# Designing a nanobody against A-type ATP synthase subunit F

The target is subunit F of the archaeal A-type ATP synthase. Its binding site combines a hydrophobic strand, the loop leading into it and nearby helices.

Target sequence: MEISIIGERDFTLGFQLCGIKNIQNVEKSDYTNFNKVFTETIENSDIGIVVVNETYYQKMPIQIKKKLEKLVSPVVVALSDEDSAGGSDLRTLIKRSLGVDLWKE

Starting nanobody: EVQLVESGGGLVKPGGSLRLSCAASGFTFSNYNMAWFRQAPGKEREFVSAINRGGSTEYADSVKGRFTISRDNAKNSLYLQMNSLRAEDTAVYYCAAGLGWIVNWAPPFMAVWGQGTLVTVSS

All structures and binding effects here are predictions from modelled interfaces, not measurements. Residues are numbered sequentially along each chain, without an antibody scheme. Each candidate mutates the parent sequence, the best nanobody so far.

## CDR3 along the target strand

Problem: Binder N104 hydrogen-bonds to the backbone of target L71, P74 and V76, and rests against target V75 and V76. What does N104F do?

Solution: The candidate ranks worse, with no reliable binding mode. Phenylalanine cannot supply the amide's hydrogen bonds, a likely cause.

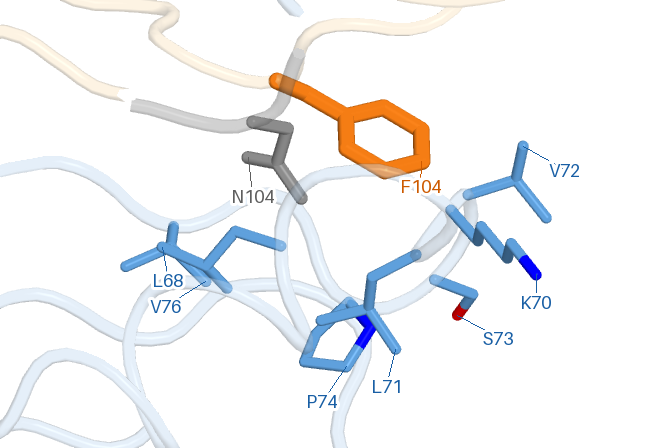
N104F overlaid on the parent pose near target L71, P74 and V76, with the old side chain gray, the new one orange and target residues blue. These views use one predicted model apiece and draw its polar contacts as dashes; a bond that most other predictions lack is treated as absent in the text.

Problem: How does N104V fare against the same stretch of target backbone?

Solution: It is a predicted loss, and the nanobody's placement is uncertain. Valine is close to asparagine in size, suggesting that polarity or shape matters here.

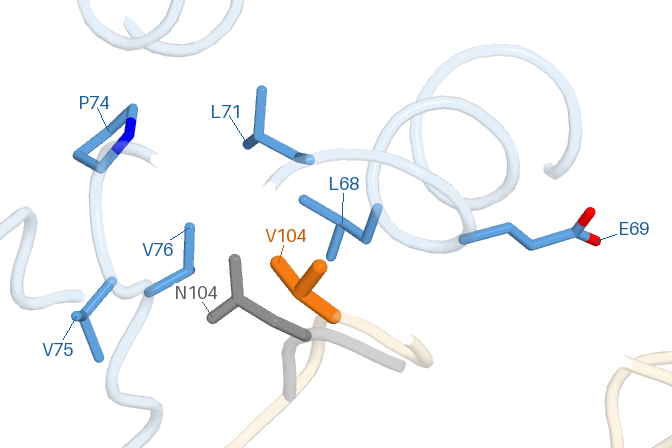
N104V overlaid on the parent pose beside target L71, P74 and V76.

Problem: Binder P108 has no lasting target contact. What follows from P108L?

Solution: Predicted affinity is lower, and no dependable pose emerges. Contacts do not explain this; proline may help shape the loop.

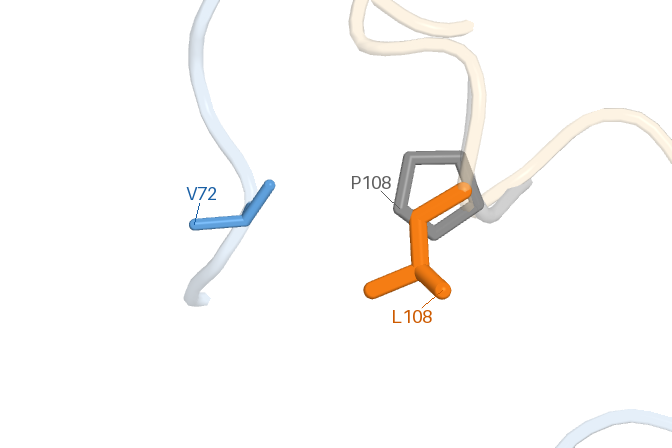
P108L overlaid on the parent pose near target V72.

Problem: Binder G100 also lacks a steady partner. What is the effect of G100L?

Solution: It ranks better and enters the parent sequence. L100 makes no consistent contact itself, but binder W101 gains a hydrogen bond to target D83 while leaving target V77 and I94, and binder A106 meets target K70. Replacing flexible glycine may favor a different loop shape.

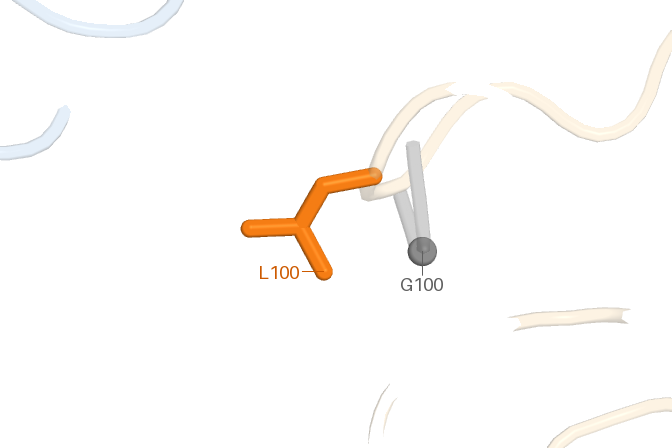
G100L, with no target residue close enough to draw.

## CDR2 and the strand-facing residues

Problem: Binder R53 grazes target D83, and binder I102 lies against target V75. How do R53Y and I102L fare together?

Solution: They bring a large predicted loss and no trustworthy pose. Lost charge, altered branching or both could be responsible.

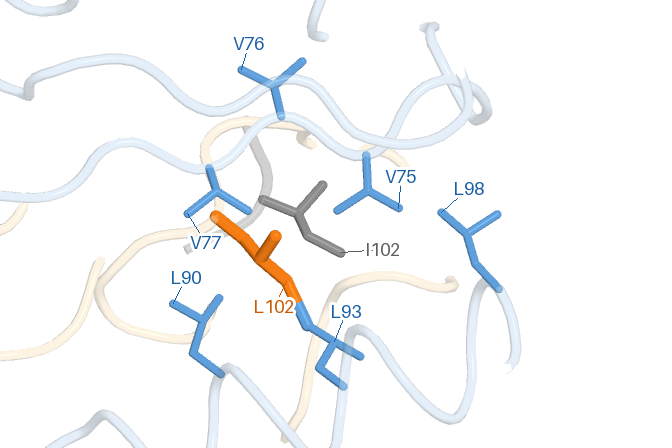
I102L near target V75, V76, V77 and L98.

Problem: What does I102V alone do at the contact with target V75?

Solution: Predicted affinity is about unchanged, and the parent sequence stays. Binder V102 still touches target V75, probably because valine shares isoleucine's beta-branched shape.

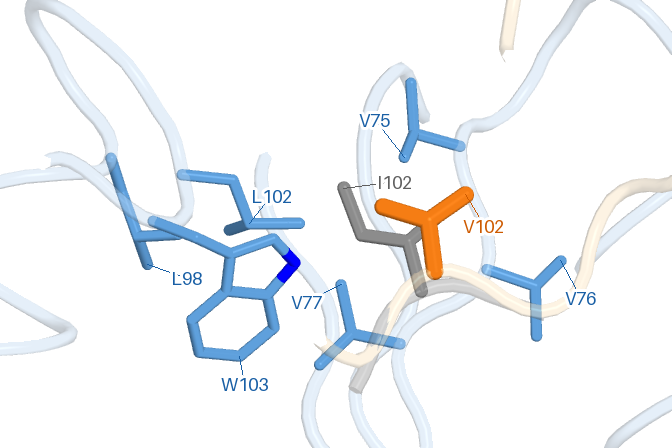
I102V beside target V75, V77 and L98.

Problem: Binder G54 has no stable contact, and binder Y59 only brushes target E69. What comes of G54Y with Y59T?

Solution: The candidate ranks about the same and is not kept. Binder Y54 leans on target E54, while binder T59 still skims target E69. The effects may be small or may cancel.

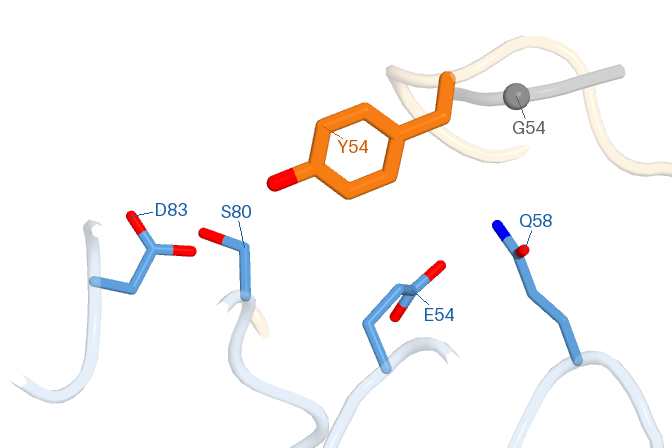
G54Y near target E54, Q58, S80 and D83.

Problem: Binder N104 still bonds to the backbone of target L71, P74 and V76. How does N104L rank?

Solution: It ranks far worse, with no well-defined complex. Leucine roughly copies asparagine's outline without its polar atoms, which points to the hydrogen bonds as the important feature.

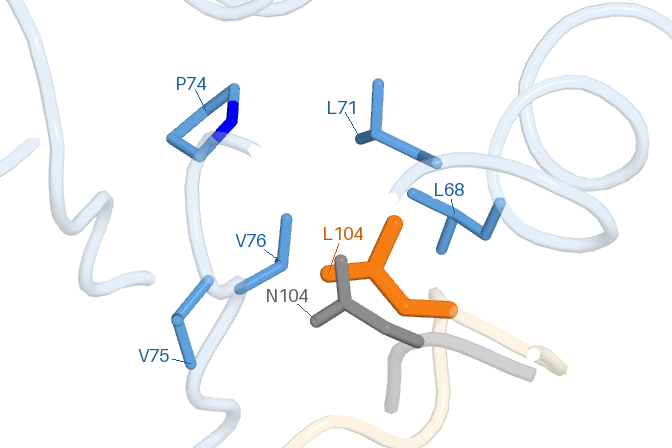
N104L overlaid on the parent pose by target L71, P74 and V76.

## CDR3 and the helix around target L93

Problem: Binder A111 makes no regular contact with the target. What happens with A111D?

Solution: A large predicted gain makes this the parent sequence. Binder D111 hydrogen-bonds to target S97, and the pose shifts. Binder L99 now meets target L93, and binder L100 reaches target V77 and L93, while binder F47, E58 and W101 lose packing against target E69, K65 and L79, respectively. The carboxylate suits a serine hydroxyl and may help seat both leucines on this hydrophobic patch.

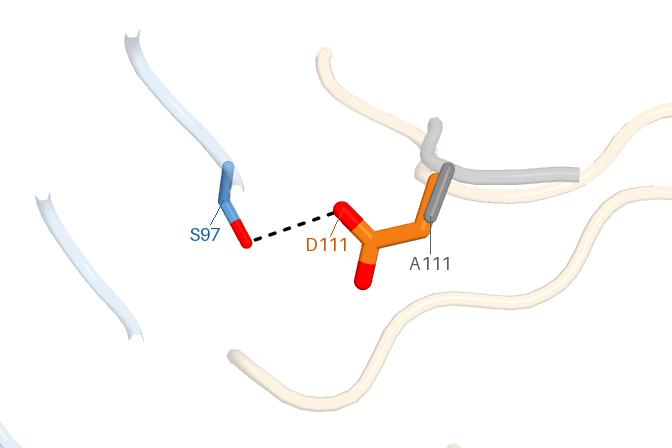
A111D beside target S97, with the old binder overlaid on the new pose.

Problem: Binder L99 now sits against target L93. What does L99Y change?

Solution: Predicted affinity is far lower. Binder Y99 finds no steady partner, and binder L100 leaves target V77 and I94, although binder F47 and W101 gain contacts. The ring may be too bulky for this arrangement.

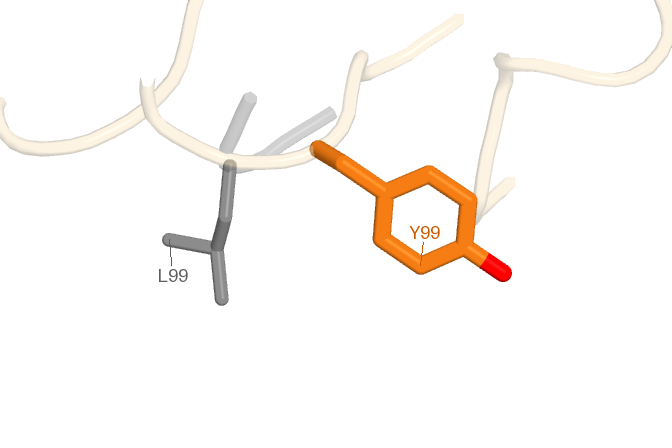
L99Y, with the old binder overlaid on the new pose and no target residue near enough to draw.

Problem: Binder L100 contacts target V77, L93, I94 and S97, and binder D111 bonds to target S97. What results from L100V with D111S?

Solution: The pair is computed to be strongly unfavorable. Neither new residue holds a target contact, and binder N52 and E58 lose hydrogen bonds to target E54 and Y57. Both shorter side chains may lack reach, though their effects cannot be separated.

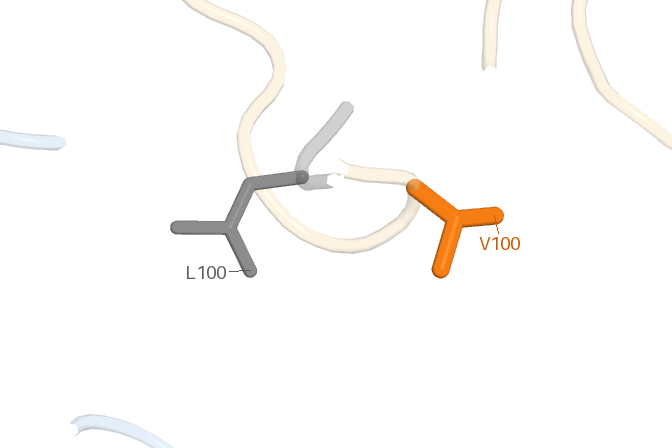
L100V, with the old binder overlaid on the new pose and no target residue within drawing range.

## The middle of CDR3

Problem: Binder N104 retains its backbone partners and touches target V75. How does flexible methionine fare in N104M?

Solution: The predicted loss is large, and the pose is unresolved. Like the other replacements tried here, methionine lacks the amide that the target backbone appears to need.

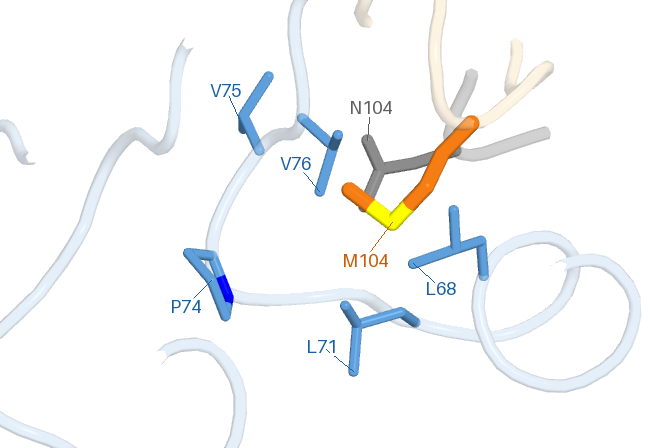
N104M overlaid on the parent pose near target L71, P74 and V76.

Problem: Binder W101 rests on target A78, and their backbones share a hydrogen bond. What does W101V do?

Solution: It ranks far worse and cannot be placed reliably. Valine could in principle keep the backbone bond, so tryptophan's bulk may support the packing or the loop's shape.

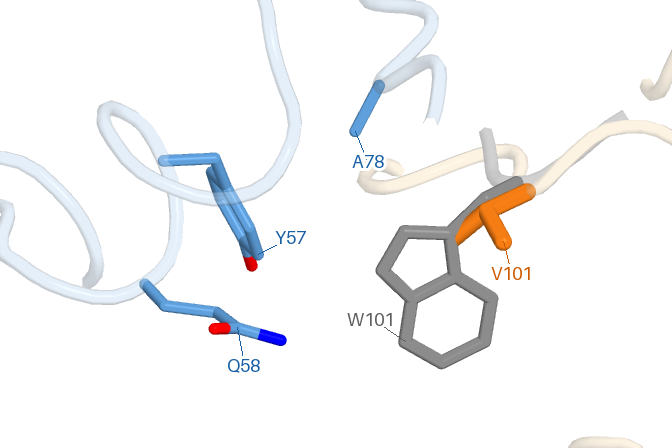
W101V near target Y57, Q58 and A78.

Problem: Binder I102 now touches target V75 and L98. What is the effect of I102L alone?

Solution: Predicted affinity is far lower, with no convincing pose. Since valine is tolerated in an earlier parent sequence, beta-branching probably matters, perhaps by favoring an extended backbone beside the target strand.

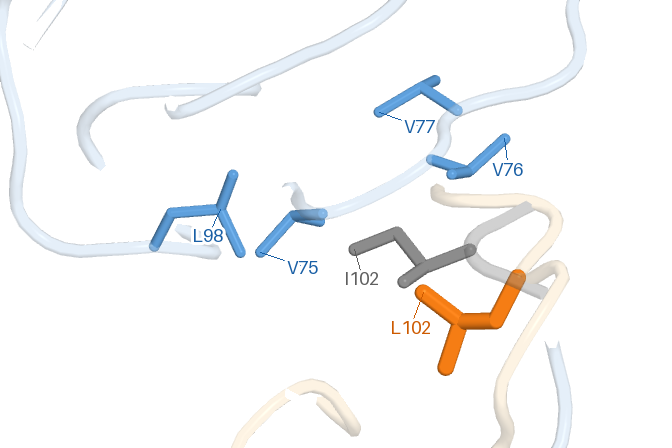
I102L overlaid on the parent pose beside target V75 and L98.

Problem: Binder L100 lies against target V77, L93, I94 and S97. What follows from the reversion L100G?

Solution: It is computed to be strongly unfavorable, leaving the binding mode uncertain. Glycine removes the hydrophobic side chain and probably loosens the loop.

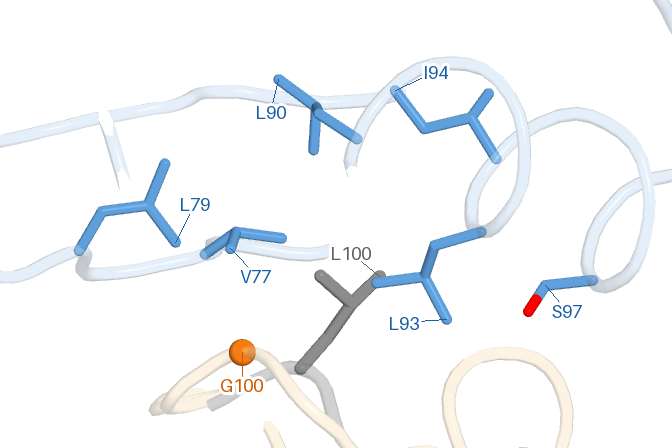
L100G among target V77, L93, I94 and S97.

## CDR3 near target Y57 and E69

Problem: Binder W105 lies against target E69 and shares a backbone hydrogen bond with it, while binder M110 has no persistent contact. How do W105F and M110W rank together?

Solution: They give a predicted gain, and both join the parent sequence. Binder F105 only grazes target Y57, and binder W110 has no steady partner. Binder L100 and N104 lose packing against target V77 and V75, respectively, and binder A106 loses a backbone bond to target E69. The contacts do not explain the gain, and neither mutation can be credited alone.

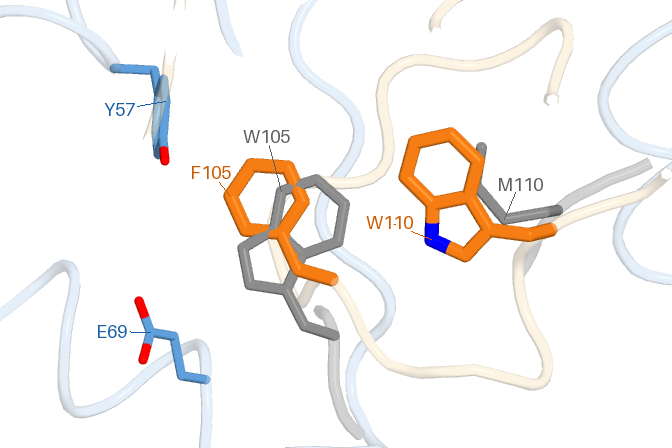
W105F and M110W, with target Y57 and E69.

Problem: Binder F105 makes only glancing contact with target Y57. What happens with F105I?

Solution: The candidate ranks far worse, without a reliable pose. So light a contact hardly explains this. Both tryptophan and phenylalanine support a defined complex, so the loop may need an aromatic ring here.

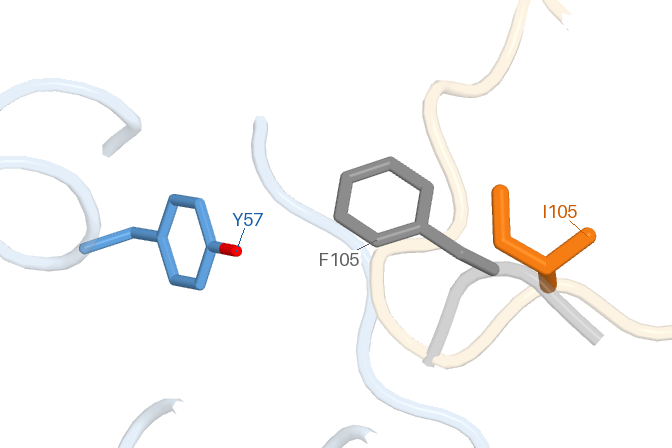
F105I beside target Y57.

## The whole interface

The best design carries G100L, W105F, M110W and A111D. It ranks far better than the start, and its interface is predicted with confidence.

Final nanobody: EVQLVESGGGLVKPGGSLRLSCAASGFTFSNYNMAWFRQAPGKEREFVSAINRGGSTEYADSVKGRFTISRDNAKNSLYLQMNSLRAEDTAVYYCAAGLLWIVNFAPPFWDVWGQGTLVTVSS

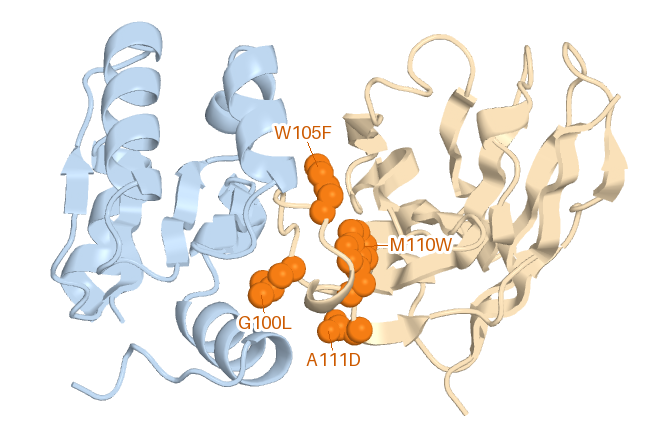
The final complex, with the target pale blue, the binder pale orange and side chains that differ from the start as orange spheres.

The predictions favor a CDR3 that pairs with the target strand, with backbone bonds from binder W101 to target A78 and from binder V103 to target V76. Along this stretch of the binder, they prefer bulky tryptophan at 101, beta-branched isoleucine or valine at 102, and asparagine at 104 to bond with the target backbone. Binder F109 covers target V72 and V75.

At the helix carrying target L93, I94 and S97, they favor binder leucines at 99 and 100 and a hydrogen-bonding aspartate at 111. Binder P108 and the pair F105 and W110 are also preferred despite little direct contact.

Polar contacts complete the modelled interface, though none is tested alone. Binder N52 and S56 bond to target E54, and binder R53, E58 and D61 form salt bridges with target D83, K65 and K66, respectively.

In the binder, the predictions argue against hydrophobic replacements at 104, tyrosine at 99, glycine at 100, valine at 101, leucine at 102 or 108, isoleucine at 105, and shortening 100 and 111 together.